Designing a minibinder against RNA methyltransferase H

The target is ribosomal RNA large subunit methyltransferase H from Porphyromonas gingivalis.

Target sequence: MKIVLLVVGKTDSKLMAQATEEYIRRLSHYVSFEVEVIPDVRLGSKLSSEQQKDAEGREILARLRPSDSTVLLDERGREYSSMEFSAFLQKKMLTGTRRMVFVIGGPYGFSPAVQEAVADRISLSRMTFSHQMIRLFFTEQVYRAMTILNHEPYHHE

Starting binder sequence: MSEEVLEKLSEEDRELVEEIEEAMERRGEYFAENPEYADPDIFRSIMEIMESVLEKLRERAEQ

Structure prediction before any mutation:
Amino acid sequence: MKIVLLVVGKTDSKLMAQATEEYIRRLSHYVSFEVEVIPDVRLGSKLSSEQQKDAEGREILARLRPSDSTVLLDERGREYSSMEFSAFLQKKMLTGTRRMVFVIGGPYGFSPAVQEAVADRISLSRMTFSHQMIRLFFTEQVYRAMTILNHEPYHHE
Amino acid sequence: MSEEVLEKLSEEDRELVEEIEEAMERRGEYFAENPEYADPDIFRSIMEIMESVLEKLRERAEQ
């Protein structure tokens, strides 16, 4: 199974990008994991929030495949413990999922079109975090899930 | 983070310190008000990650 983290815009901080890359390197021992970056769709700051969401939504949907298992990372989604998230990933692997896509939206959230096309939502936390923080936290949570599934000493109660 | 360390960091790095420290404070306040919604594993993981980034910033200040 390949895991794709689909994001809008680049990480602003080089240090945050390096921290995220460290977990990606660790993940390569367990699962194929990649980050796919949608370029920032703002052009001269003339777009309304709705227009920006719609433009981002079109780019998100264009990168999804019919066979994908897709989940939106959304604070209103289902909250998982680390053990529950590891079980979620394990189930996807055991049922033959080839491409598992997790989507982080832009600053204004997901367009109505994206919300209609993708039913499944997961919350990392009910609190709001910046894009670069969510990317780092999610990548670490995938690494933690892999260590749980492989009985590694990383995860502690 | 001490003012001495902050003075050695770039503006970008100081902004990152502020972002992280604000996030850590908000998270502490959130769980103080909502202890029944806290997931100790996820909370601990997020705090450890943020502390790790702050330590890397302190190391950068020494370079």

Every structure and effect on binding here is a computed prediction, plausible perhaps, but never measured.

Do R27Y, D41E and I46H undermine what the starting binder already does well? No, they build on it, with a large predicted gain, and this candidate becomes the running best. Y27 gives up arginine's hydrogen bond to target S125 but lies against target F129 as well as M127. E41 stays beside target H155, while H46 keeps target F137 and loses F129. This candidate alone cannot show which mutation matters.

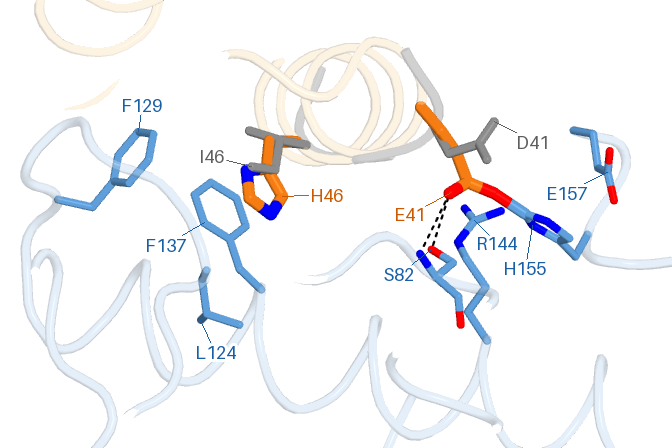
D41E and I46H near target F129, F137 and H155, with old side chains gray, new ones orange and target residues blue. Here and below, any dashes link polar atoms that lie close in one sampled model; some don't hold up in repeat predictions, and the text doesn't count them.

Are L16H and R26Q harmful or helpful? Very harmful, apparently: the prediction no longer places the binder reliably, and both are dropped. L16 had rested on target L15 and M16, and R26 on target M127. A polar histidine may suit that greasy first patch poorly, but the two effects are not separated.

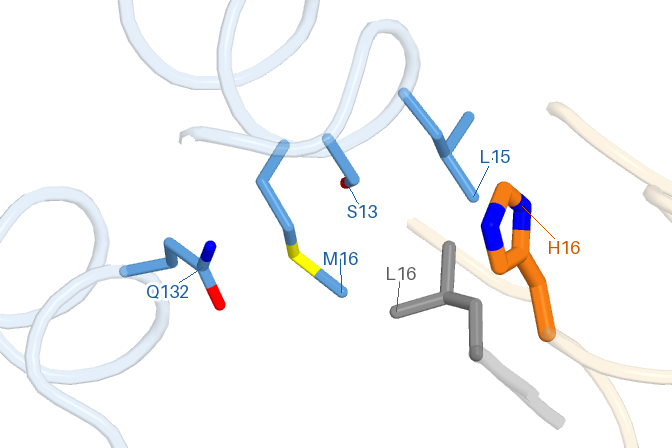
L16H beside target S13, L15, M16 and Q132.

Is S45K affinity-enhancing, affinity-reducing or affinity-neutral? Affinity-reducing, as modelled, so serine stays. Its hydroxyl hydrogen-bonds to target E140 and R144, whereas lysine only leans on target E140 and Y154. A long, positive side chain probably fits this polar spot less well than a small one.

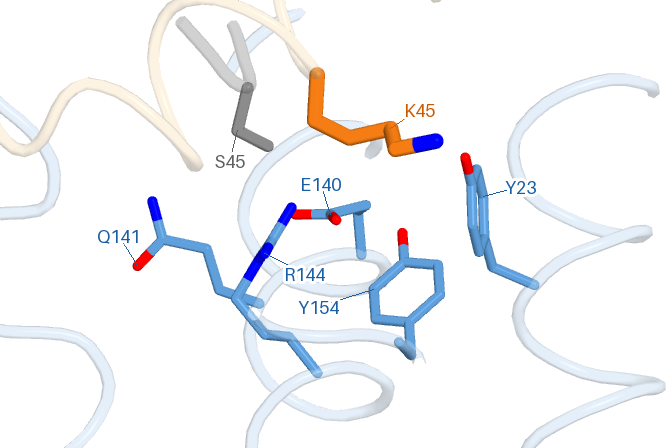
S45K among target E140, R144 and Y154.

Does E41L undermine the running best? Yes, it weakens predicted binding and is discarded. The side chain moves from target H155 to E157, and binder D39 loses touch with target S81. These polar surroundings may offer little to a hydrophobic leucine.

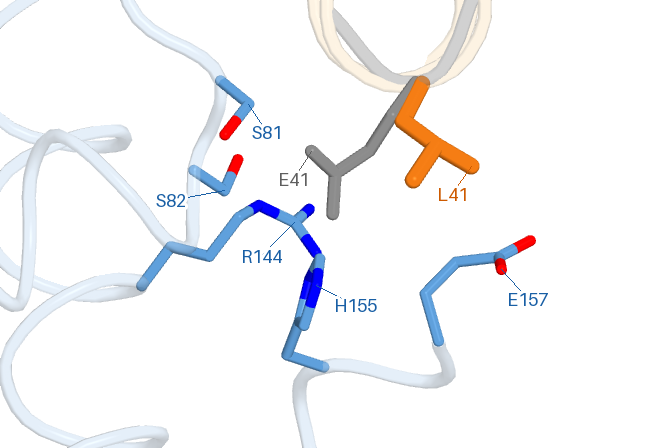
E41L near target S81, H155 and E157.

Do E41D and H46N harm or help? Neither, by the prediction, so the running best stands. D41 still meets target H155, and N46 still meets target F137. Aspartate sits near the like charge of target E157, a cost perhaps offset by new contacts such as a salt bridge from binder K56 to target E22.

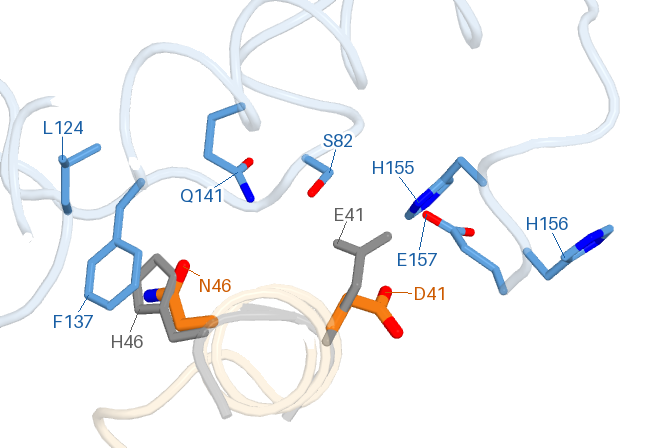
E41D and H46N with target F137, H155 and E157.

Would Y27M with V53F enhance affinity, reduce it or leave it alone? Computed affinity is about the same, and neither is kept. M27 preserves the contacts with target M127 and F129. F53 reaches beyond target M16 to L15, A19 and L136, while binder R26, Y30 and D39 lose contacts. Gains and losses may cancel.

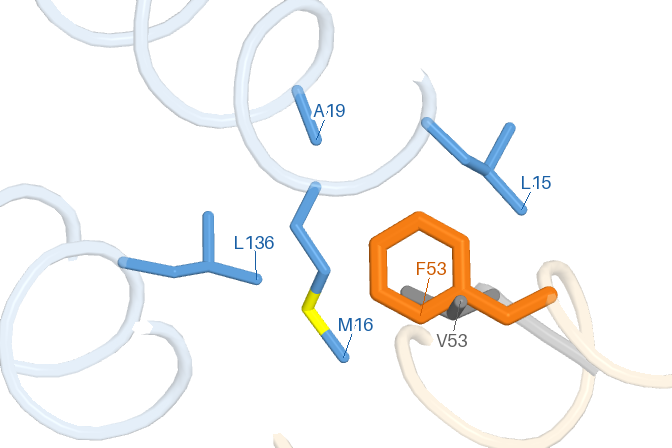
V53F against target L15, M16, A19 and L136.

Do S45N and I49M undercut the strengths of the running best? Yes, modelled binding suffers, and both are set aside. N45 keeps the hydrogen bond to target R144 but loses the one to E140. M49 adds target Y23 to its contacts with L136, F137 and E140. The earlier S45K result casts suspicion on enlarging position 45, though either mutation could be responsible.

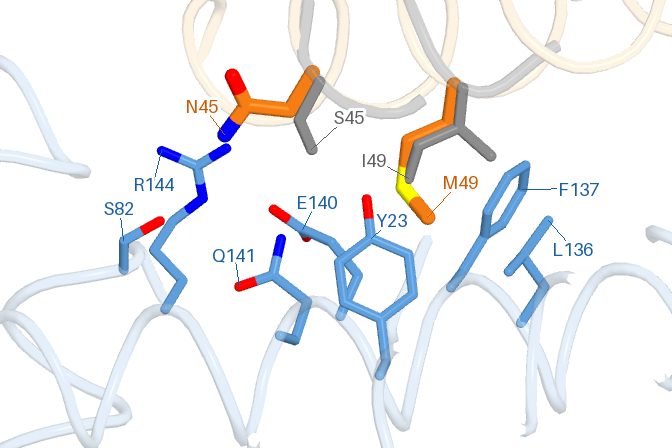
S45N and I49M near target Y23, L136, E140 and R144.

Is E41S harmful or helpful? Slightly harmful, the prediction suggests, so glutamate remains. Like leucine, serine exchanges target H155 for E157. Binder R44 gains a salt bridge to target E157, but binder S45 loses its bond to target R44's polar patch neighbour is not the issue here; the bond lost is to target R144, and binder K56 leaves target L15. These mixed shifts offer no single cause.

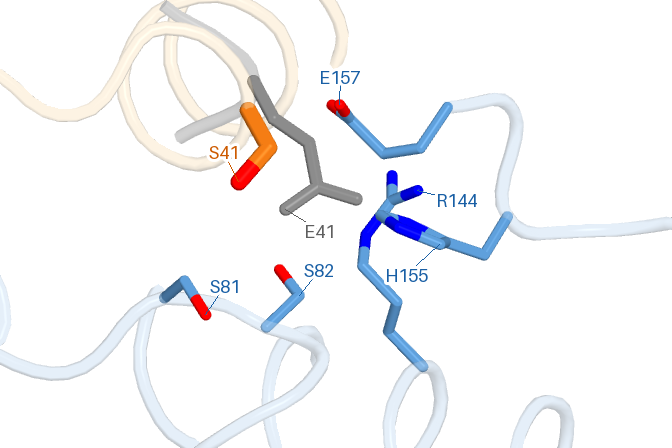
E41S beside target R144, H155 and E157.

How should E41D with H46I be classed: enhancing, reducing or neutral? Neutral for predicted affinity, leaving the running best unchanged. I46 regains target F129 alongside F137, and D41 lies near the negative target E157. This candidate is the starting binder with only R27Y, so that mutation appears to account for the large early gain, probably by laying a ring across target M127 and F129.

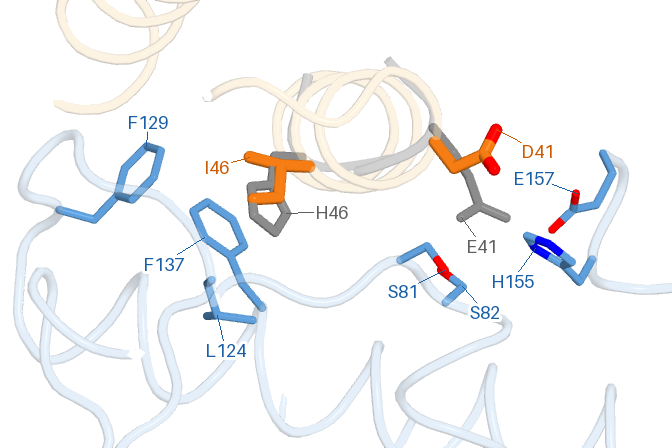
E41D and H46I near target F129, F137 and E157.

Does D39L undermine what the running best does well? No, it improves predicted binding and is carried forward. This binder loop residue shifts from target S81 to Y80. Leucine plausibly suits the aromatic neighbour, and removing a negative charge near target E79 may also help.

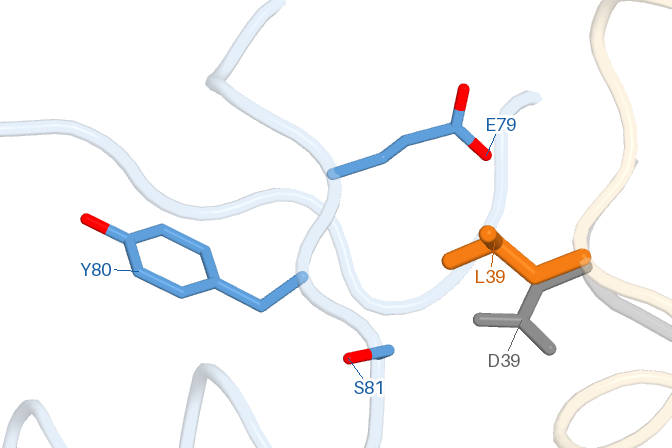
D39L beside target E79, Y80 and S81.

Are Y37R and L39I harmful or helpful? Slightly helpful, as computed, and both join the running best. I39 touches target E79 and S81 as well as Y80. R37 only grazes target E79 and R126, much as tyrosine grazed E79. The broader fit of isoleucine could explain the gain, but neither mutation is tested alone.

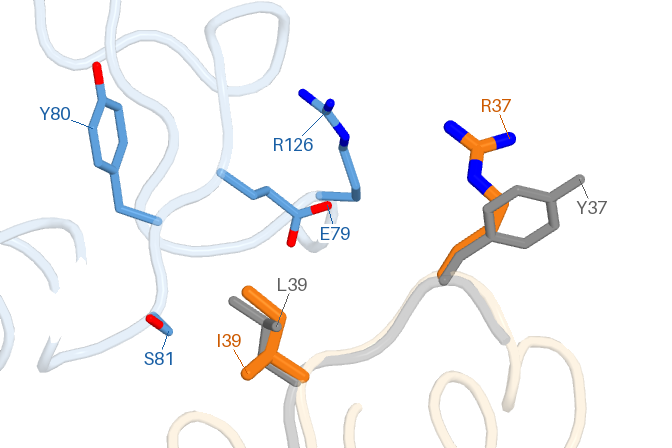
Y37R and L39I with target E79, Y80, S81 and R126.

Is I49L affinity-enhancing, affinity-reducing or affinity-neutral? Affinity-neutral in the prediction, so isoleucine stays. Leucine holds on to target L136, F137 and E140 and also reaches Y23. The two equally sized hydrophobic residues seem interchangeable here, with no clear reward for the added contact.

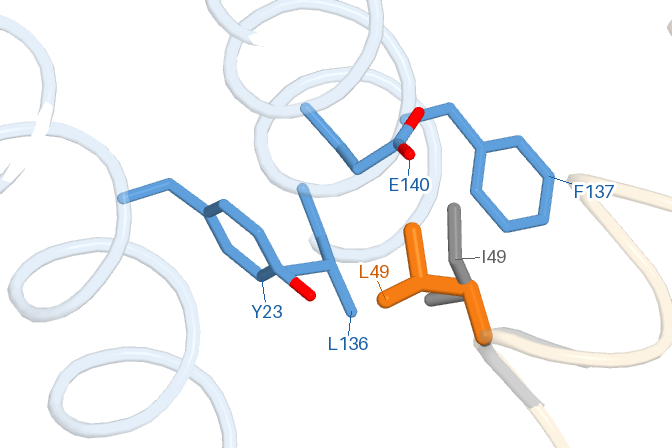
I49L among target Y23, L136, F137 and E140.

Does I42L undermine the running best? Yes, expected binding weakens, and the mutation is rejected. The side chain moves from target S81 to E79, and binder I39 loses target Y80, although binder S45 regains hydrogen bonds. Since leucine and isoleucine differ only in branching, shape probably matters against this target loop.

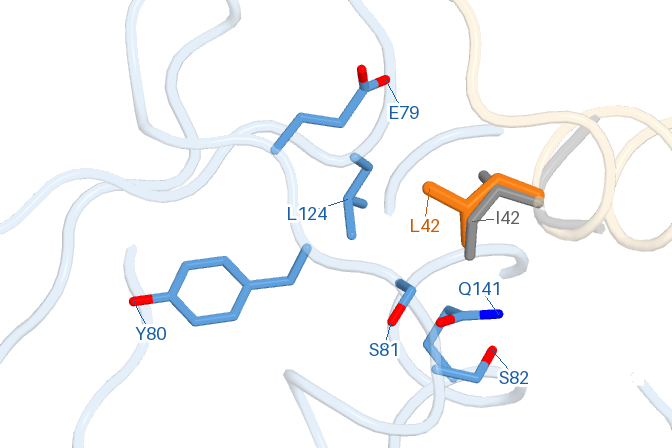
I42L near target E79, Y80 and S81.

Is E12H harmful or helpful? Neither, apparently: predicted binding holds level, and E12 is retained. Glutamate hydrogen-bonds to the backbone of target K14, while histidine merely brushes target D12, S13 and K14. That bond may be dispensable, or offset by a new one between binder Y27 and target S125.

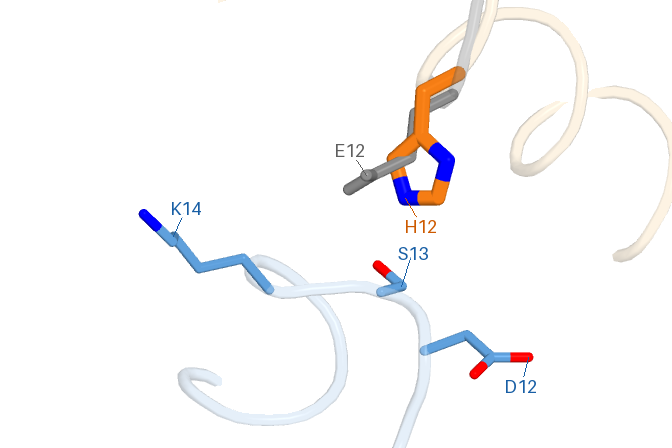
E12H beside target D12, S13 and K14.

Does L16S raise affinity, lower it or leave it unchanged? It sharply lowers predicted affinity, so leucine stays. Serine gains a hydrogen bond to target S13 but abandons target L15 and M16, and binder V53 also loses target M16. Covering this hydrophobic patch seems essential, which also fits the earlier result for the candidate containing L16H.

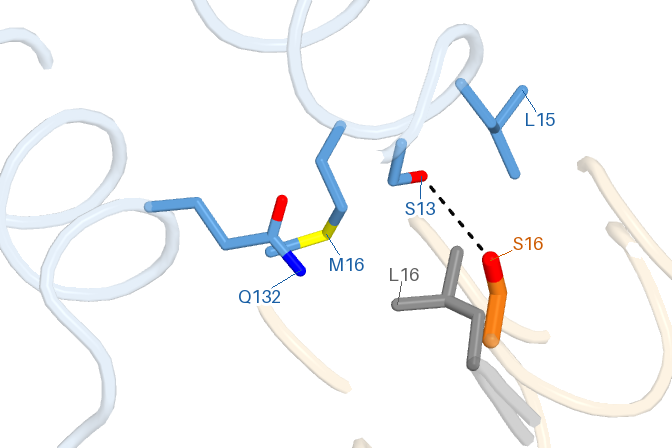
L16S with target S13, L15 and M16.

Do E19S, Y27S and Y30T erode the strengths of the running best? Yes, computed binding falls, and none is kept. S19 loses the hydrogen bonds to target S130 and Q132, S27 scarcely reaches target M127 and F129, and T30 keeps target M127 but loses R126. The shorter side chains probably leave this surface poorly covered, though their separate costs are unknown.

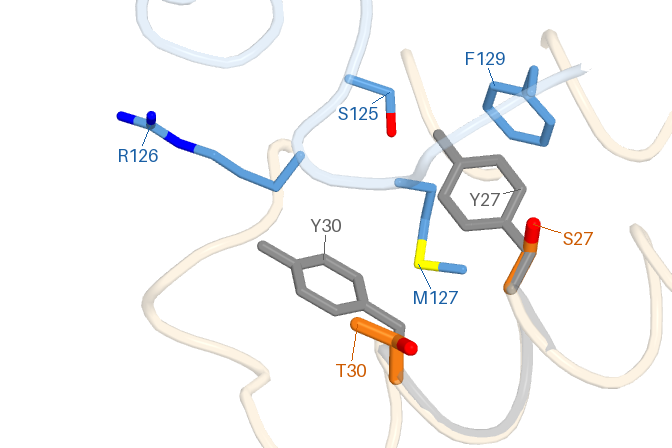
Y27S and Y30T near target R126, M127 and F129.

Do Y30M and K56I harm or help? Neither, as modelled, and the running best stands. M30 stays on target M127 while letting go of R126, and I56 rests on target L15 as lysine did. Both replacements seem to supply enough nonpolar surface for these partners.

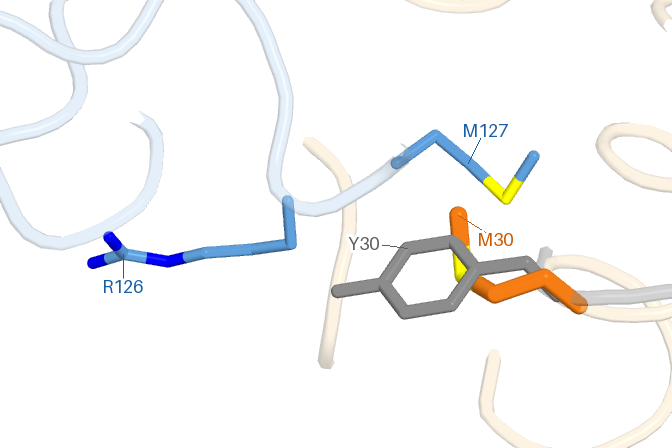
Y30M beside target R126 and M127.

Is Y27R affinity-enhancing, affinity-reducing or affinity-neutral? Affinity-reducing, by the prediction, so tyrosine remains. Arginine hydrogen-bonds to target S125 and touches F129, but loses M127. This reversal supports the idea that hydrophobic contact across target M127 and F129 is worth more than that hydrogen bond.

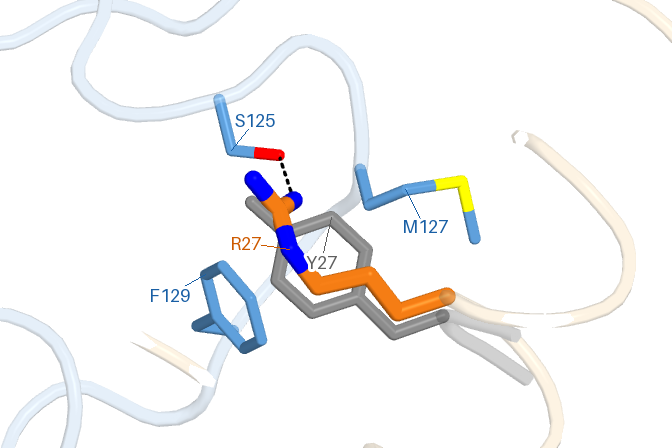
Y27R with target S125, M127 and F129.

The best design overall is the candidate that added Y37R and L39I. Relative to the start it carries R27Y, Y37R, D39I, D41E and I46H, and it is predicted to bind far better, through a confidently modelled interface.

Final binder sequence: MSEEVLEKLSEEDRELVEEIEEAMERYGEYFAENPERAIPEIFRSHMEIMESVLEKLRERAEQ

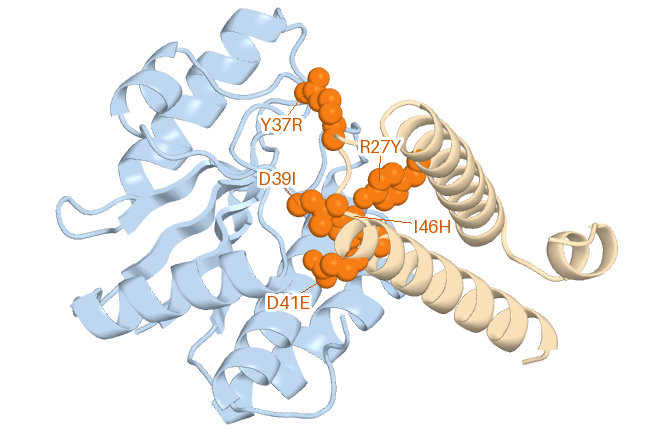
The final complex, with the target pale blue, the binder pale orange and side chains that differ from the start as orange spheres.

What does this target want from a binder? Above all, the predictions favor hydrophobic side chains on its nonpolar patches: leucine at binder position 16 against target L15 and M16, and tyrosine at 27 against target M127 and F129. Methionine may also serve at 27, though it is tried only alongside V53F. At the target loop from E79 to S81, they favor isoleucine or leucine over aspartate at binder position 39, and isoleucine over leucine at 42.

Around these, the predictions favor isoleucine or leucine at binder position 49 against target L136 and F137, a small serine at binder position 45, and an acidic residue at 41. Binder E19 supplies hydrogen bonds to target S130 and Q132, although its worth is never isolated. Binder positions 12, 30, 46, 53 and 56 each tolerate some change, mostly tested in pairs.

The changes to avoid, on these predictions, are polar residues at binder position 16, arginine at 27, leucine at 41 or 42, lysine at 45, and shortening 19, 27 and 30 together. A new hydrogen bond does not appear to repay the loss of a well-fitted hydrophobic contact.